# Minibinder replacements against an alkaline proteinase inhibitor/Omp19 domain protein

The target was the alkaline proteinase inhibitor/outer membrane lipoprotein Omp19 domain-containing protein from Pseudomonadota.

Target sequence: MQKPIQWLRLASLGLMLTFCLLANSKAEVQALNGTAVQKLALQGTWAAEDAELGYWSWGADNTVCFRLHNQTGDCADTGTWRINDDVMCYELTWWGKSVGIRTNCFTVHALGDDRYEALYHGGAMVSTFIHFRVLS

Starting binder sequence: MDIQKALLRILLIRLKKALPKVNDGMTVEQIKEHIEDKERILKANKKMLKETKENGDVEDEDVKEIIEIIEEIIKAVEEIIEKLKKLL

All structures and effects were computed, not determined by experiment.

## Step 1

Our model estimated that the binder replacements Leu7Glu, Ile13Thr, Asn23Leu and Asn45Asp together greatly diminished binding. No reliable complex emerged, and the starting design remained the parent. Leu7, in binder helix 1, had rested against target Phe66, Trp94 and Trp95. A carboxylate among those rings was plausibly costly, though it was not tested alone.

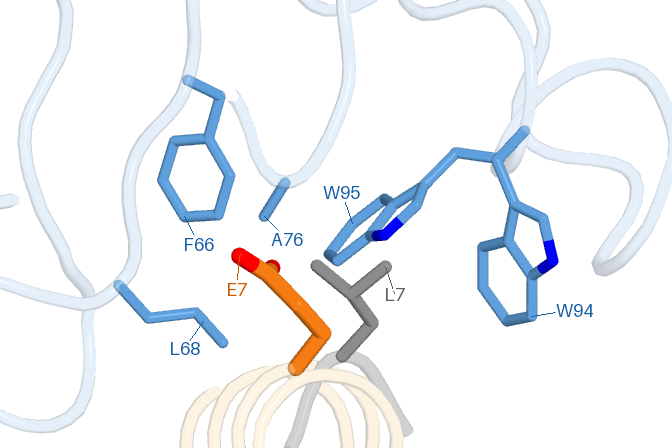
Leu7Glu overlaid on the parent's pose near target Phe66, Trp94 and Trp95, with the old side chain gray, the new one orange and target residues blue. Dashes in these pictures mark polar contacts in a single prediction; the text goes by what most predictions agree on, which may be fewer bonds.

## Step 2

As a result of Ile13Trp, much predicted affinity was lost. In helix 1, Ile13 had contacted target Glu52 and Leu53. Tryptophan kept Leu53 but traded Glu52 for target Asp50, while binder Met26 reached target Ala124. The bulky ring may have shifted the binder into a poorer fit.

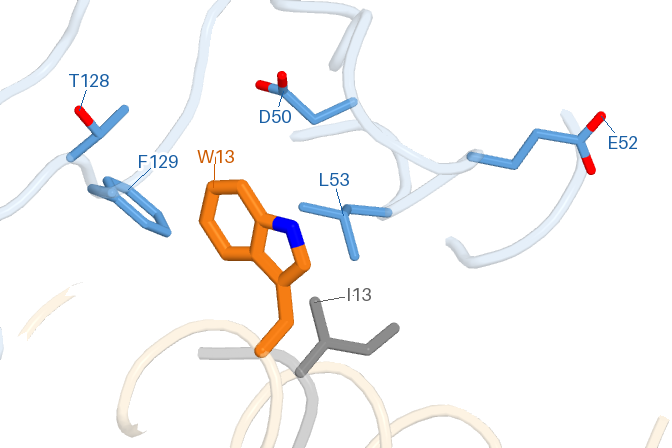
Ile13Trp beside target Asp50, Glu52 and Leu53.

## Step 3

Binding was assessed for the Ala18Pro, Lys21Phe, Asn45Arg and Ile80Leu variant; it was predicted to bind far less strongly than the parent. Its position on the target was uncertain. Proline may have distorted helix 1 where Ala18 had met target Val126, but the other replacements could also have contributed.

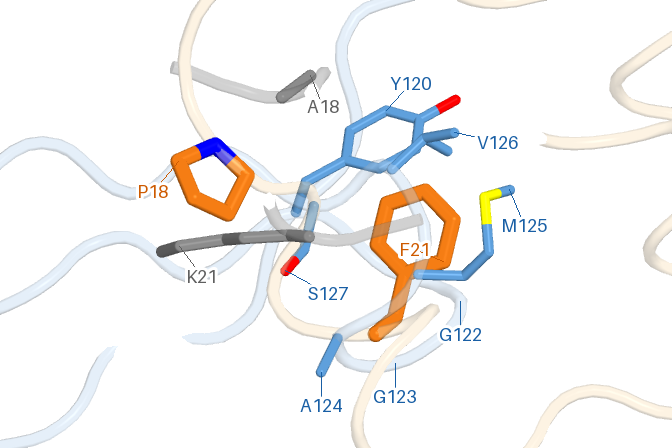
Lys21Phe and Ala18Pro overlaid on the parent's pose near target Met125, Val126 and Ser127.

## Step 4

Our model estimated that Ala18Ser with Met26Leu boosted binding, and this variant became the parent. In helix 1, Ala18 had leaned on target Val126, whereas serine lightly brushed Met125, Val126 and Thr128. Binder loop residue 26, previously without a steady contact, now grazed target Val126. These faint contacts did not clearly explain the gain.

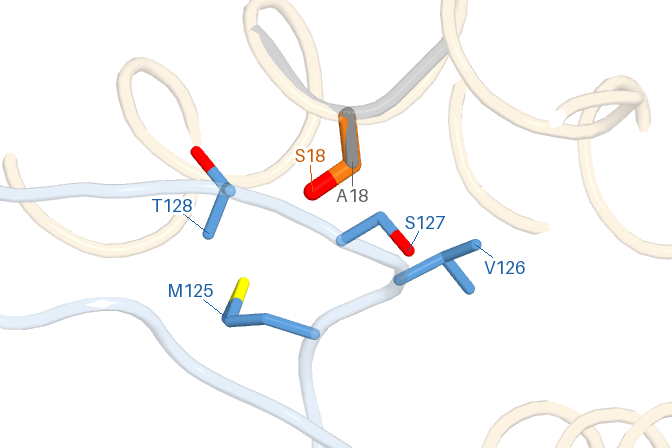
Ala18Ser beside target Met125, Val126 and Thr128.

## Step 5

As a result of Leu7Val, predicted affinity fell sharply. Leucine had contacted target Phe66 and Trp94, while valine met Trp95 instead. Binder Leu8 lost target Trp94 and binder His34 lost target Gly122, although binder Arg14 gained a hydrogen bond to target Asn104. The shorter, beta-branched side chain probably fitted the aromatic patch poorly.

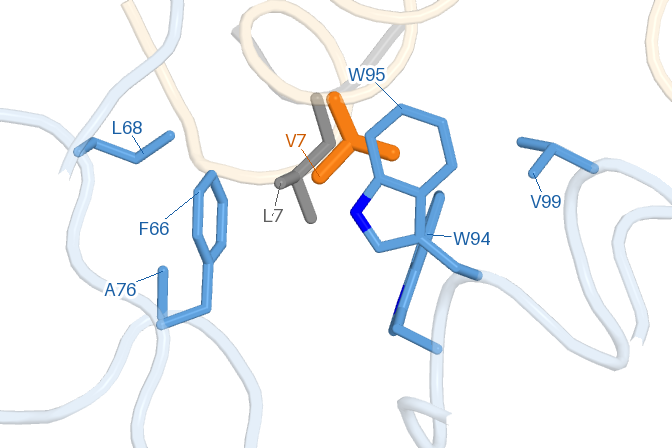
Leu7Val among target Phe66, Trp94 and Trp95.

## Step 6

When the Arg14Met variant was assessed, it was predicted to bind more strongly than the parent and was carried forward. In helix 1, arginine had lain against target Tyr120, Met125 and Ile130; methionine contacted Trp95, Ala124 and Met125. This largely nonpolar surface probably suited an uncharged chain better. Binder Lys17 and Lys38 also gained hydrogen bonds to the target backbone at Phe129 and Gly123, respectively, although binder His34 and Asp37 lost contacts.

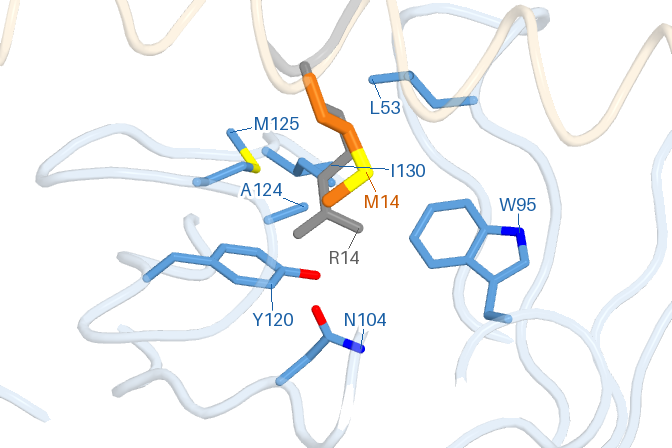
Arg14Met among target Trp95, Tyr120, Ala124, Met125 and Ile130.

## Step 7

Our model estimated that Ile10Val left binding about unchanged, so the parent was retained. Both side chains reached from helix 1 to target Leu53, Phe66 and Trp95, and binder Leu7 picked up target Ala76. Isoleucine's extra carbon appeared dispensable.

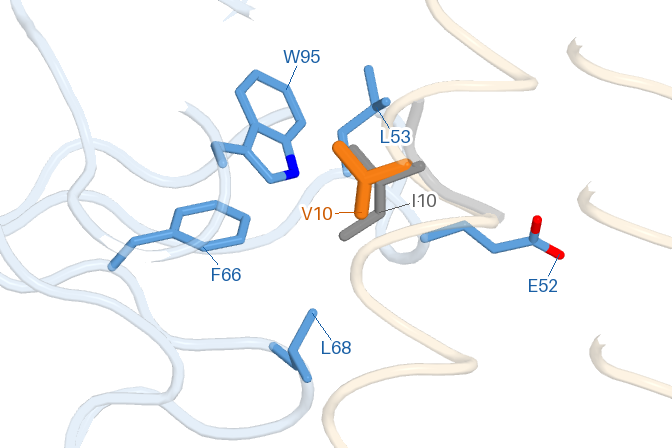
Ile10Val beside target Leu53, Phe66 and Trp95.

## Step 8

As a result of Ile3Lys, predicted affinity was neither appreciably gained nor lost, and the parent stayed. Near the start of helix 1, isoleucine had touched target Leu68 and Ala76. Lysine kept only Ala76, its hydrocarbon stem perhaps providing enough packing there.

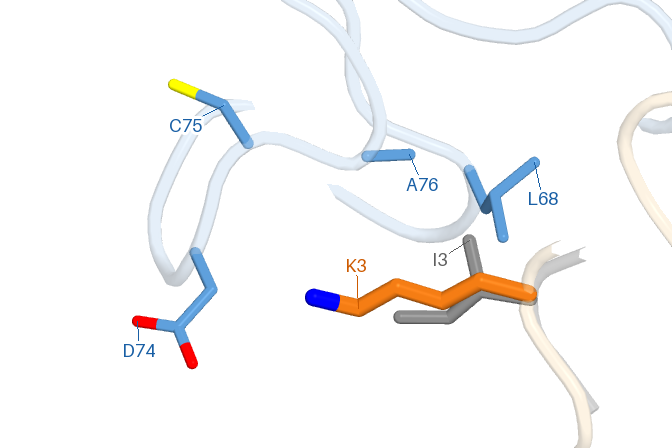
Ile3Lys near target Leu68 and Ala76.

## Step 9

Binding was assessed for the Leu8Asp variant; it was predicted to bind less strongly than the parent. Leucine in helix 1 had packed against target Trp94, whereas aspartate only skimmed Trp94 and Val99. A short, charged group was probably a poor cover for the indole ring.

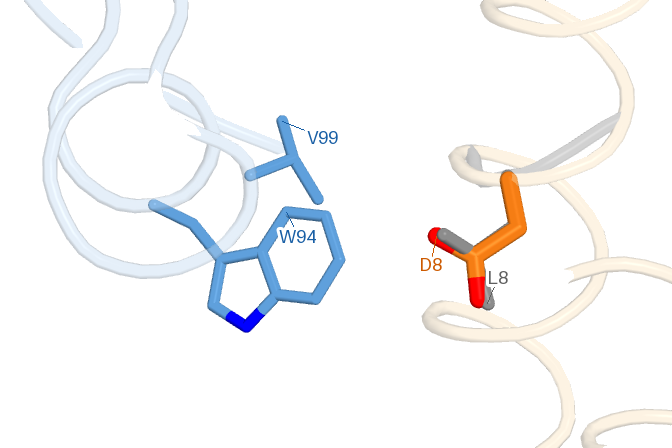
Leu8Asp beside target Trp94 and Val99.

## Step 10

Our model estimated that Gln4Met, Leu11Met, Met14Glu and Val22Lys together severely diminished binding. The variant could not be placed reliably. In the parent, Leu11 had contacted target Val99 and Ile101, and Met14 had contacted target Trp95, Ala124 and Met125. Charge at binder position 14 was a plausible culprit, but its effect was not isolated.

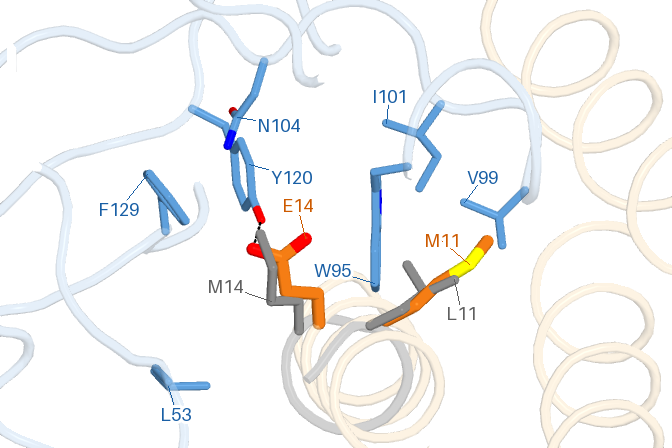
Met14Glu and Leu11Met with target Trp95, Val99 and Ile101.

## Step 11

As a result of Lys38Phe, predicted affinity was lost. This helix 2 lysine had touched target Ala124 and hydrogen-bonded to the Gly123 backbone. Phenylalanine contacted target Ala124 and Val126 but could not supply that bond. Binder Leu11 and Met14 also lost contacts, and these losses apparently outweighed the new packing.

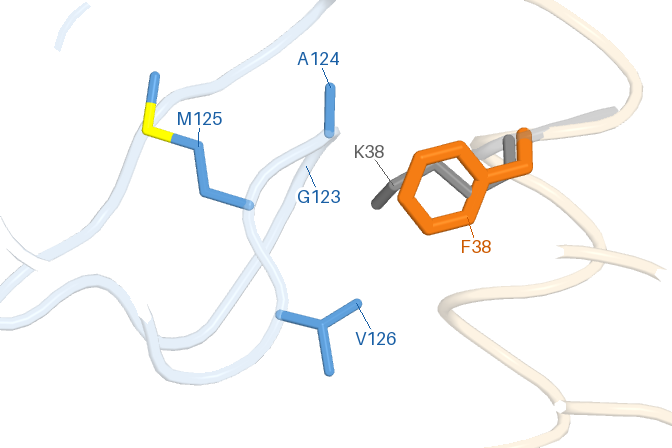
Lys38Phe beside target Gly123, Ala124 and Val126.

## Step 12

On assessment, the Gln4Met and His34Tyr variant was predicted to bind less strongly than the parent. Binder position 4 stayed against target Trp94. In helix 2, tyrosine preserved histidine's contact with target Val126 and added target His121. The contacts did not account for the decline.

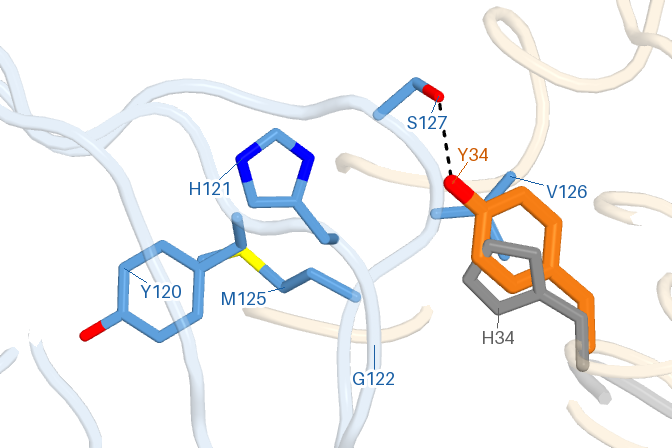
His34Tyr near target His121 and Val126.

## Step 13

Our model estimated that Ile13Ser with Ile41Val greatly diminished binding. Ile13 had rested on target Glu52 and Leu53, but serine scarcely reached Leu53. In helix 2, Ile41 had packed against target Ile101, while valine merely brushed it and its neighbours. Binder Lys17 also lost its hydrogen bond to target Phe129. Either shortening could have loosened the interface.

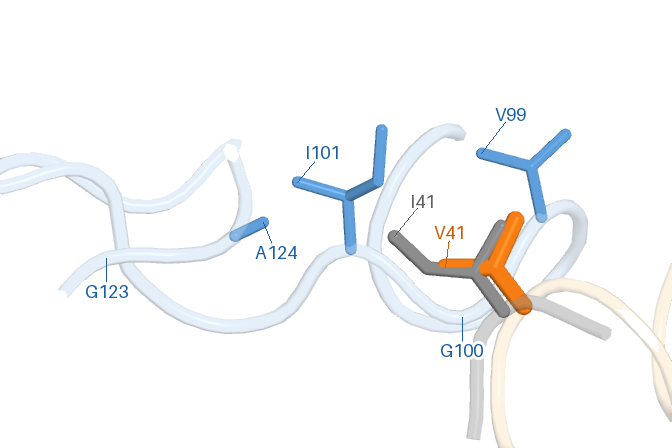
Ile41Val beside target Val99, Gly100 and Ile101.

## Step 14

As a result of Leu7Phe and Leu8Ile, much predicted affinity was lost. Phenylalanine kept target Trp94 but left Phe66 for Ala76 and Asp77, while binder residue 8 gave up target Trp94 and only grazed Val99. Binder Lys17, Lys21 and Arg40 lost contacts too, suggesting that side-chain shape here influenced how the whole binder sat.

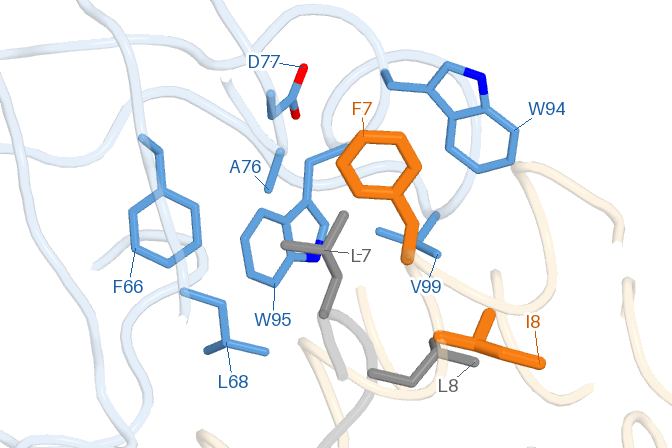
Leu7Phe and Leu8Ile among target Phe66, Ala76, Asp77 and Trp94.

## Step 15

Binding was assessed for the Ile3Lys, Ala6Gly, Met48Leu and Glu79Gln variant; it was predicted to bind more strongly and became the parent. Binder Lys3 kept target Ala76, lost Leu68 and hydrogen-bonded to the Cys75 backbone. Binder positions 6 and 48 eased away from target Leu68 and Ser98, respectively, and position 79 in helix 3 still had no steady contact.

Binder Leu7 gained packing against target Ala76 and Asp77, plus a hydrogen bond from its backbone to target Trp95. Helix 1 may have settled more closely. No single replacement could be credited, and Ile3Lys alone had been about neutral.

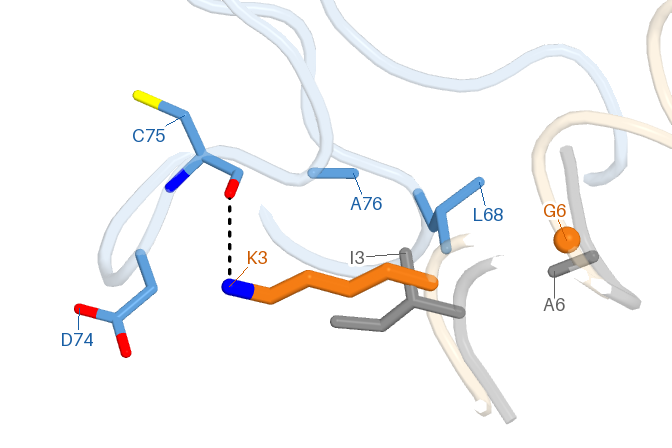
Ile3Lys and Ala6Gly near target Leu68, Cys75 and Ala76.

## Step 16

Our model estimated that Leu15Trp, Val22Ala, Arg40Met and Ile80Leu together greatly diminished binding. In helix 1, Leu15 had only grazed target Ala124; tryptophan hydrogen-bonded to that residue's backbone and contacted target Ile101 and Met125. Binder Leu80 settled against target Val126, which binder residue 22 lost. Replacing binder Arg40 removed a like charge near target Arg102 but also cost packing.

Binder Met14 moved from target Trp95 and Ala124 to Tyr120 and Ile130, and binder Ser18 lost target Met125. Crowding by tryptophan was one possible cause, though it was not isolated.

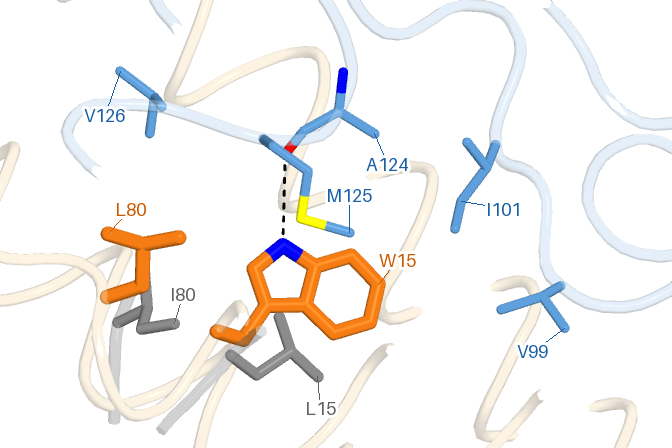
Leu15Trp and Ile80Leu near target Ile101, Ala124, Met125 and Val126.

## Final design

The best design came from step 15 and carried Ile3Lys, Ala6Gly, Arg14Met, Ala18Ser, Met26Leu, Met48Leu and Glu79Gln. It was predicted to bind far better than the start, with a confidently modelled interface.

Final binder sequence: MDKQKGLLRILLIMLKKSLPKVNDGLTVEQIKEHIEDKERILKANKKLLKETKENGDVEDEDVKEIIEIIEEIIKAVEQIIEKLKKLL

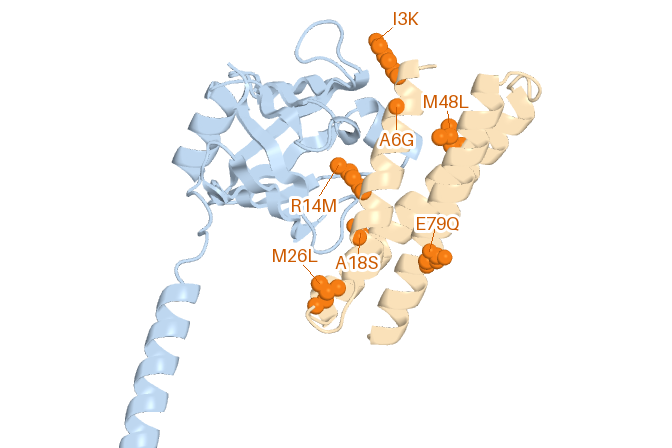
The whole final complex, with the target pale blue, the binder pale orange and side chains that differ from the start as orange spheres.

## What the predictions favored

The predictions favored a closely fitting nonpolar face on binder helix 1, with positions 7, 8, 10, 11, 13 and 14 covering target Leu53, Phe66, Trp94, Trp95, Val99, Ile101 and Met125. The preferred binder residues were leucine at 7 and 8, isoleucine or valine at 10, isoleucine at 13 and methionine at 14. Binder Leu11 and Ile41 covered target Ile101, though neither was varied alone.

Around this core, binder Lys3, Lys17, Ser18, Lys38 and Asn45 offered hydrogen bonds to the target backbone. The predictions argued against acidic residues on the nonpolar face, smaller or bulkier side chains at binder positions 7 and 13, and exchanging the hydrogen bond of binder Lys38 for aromatic packing.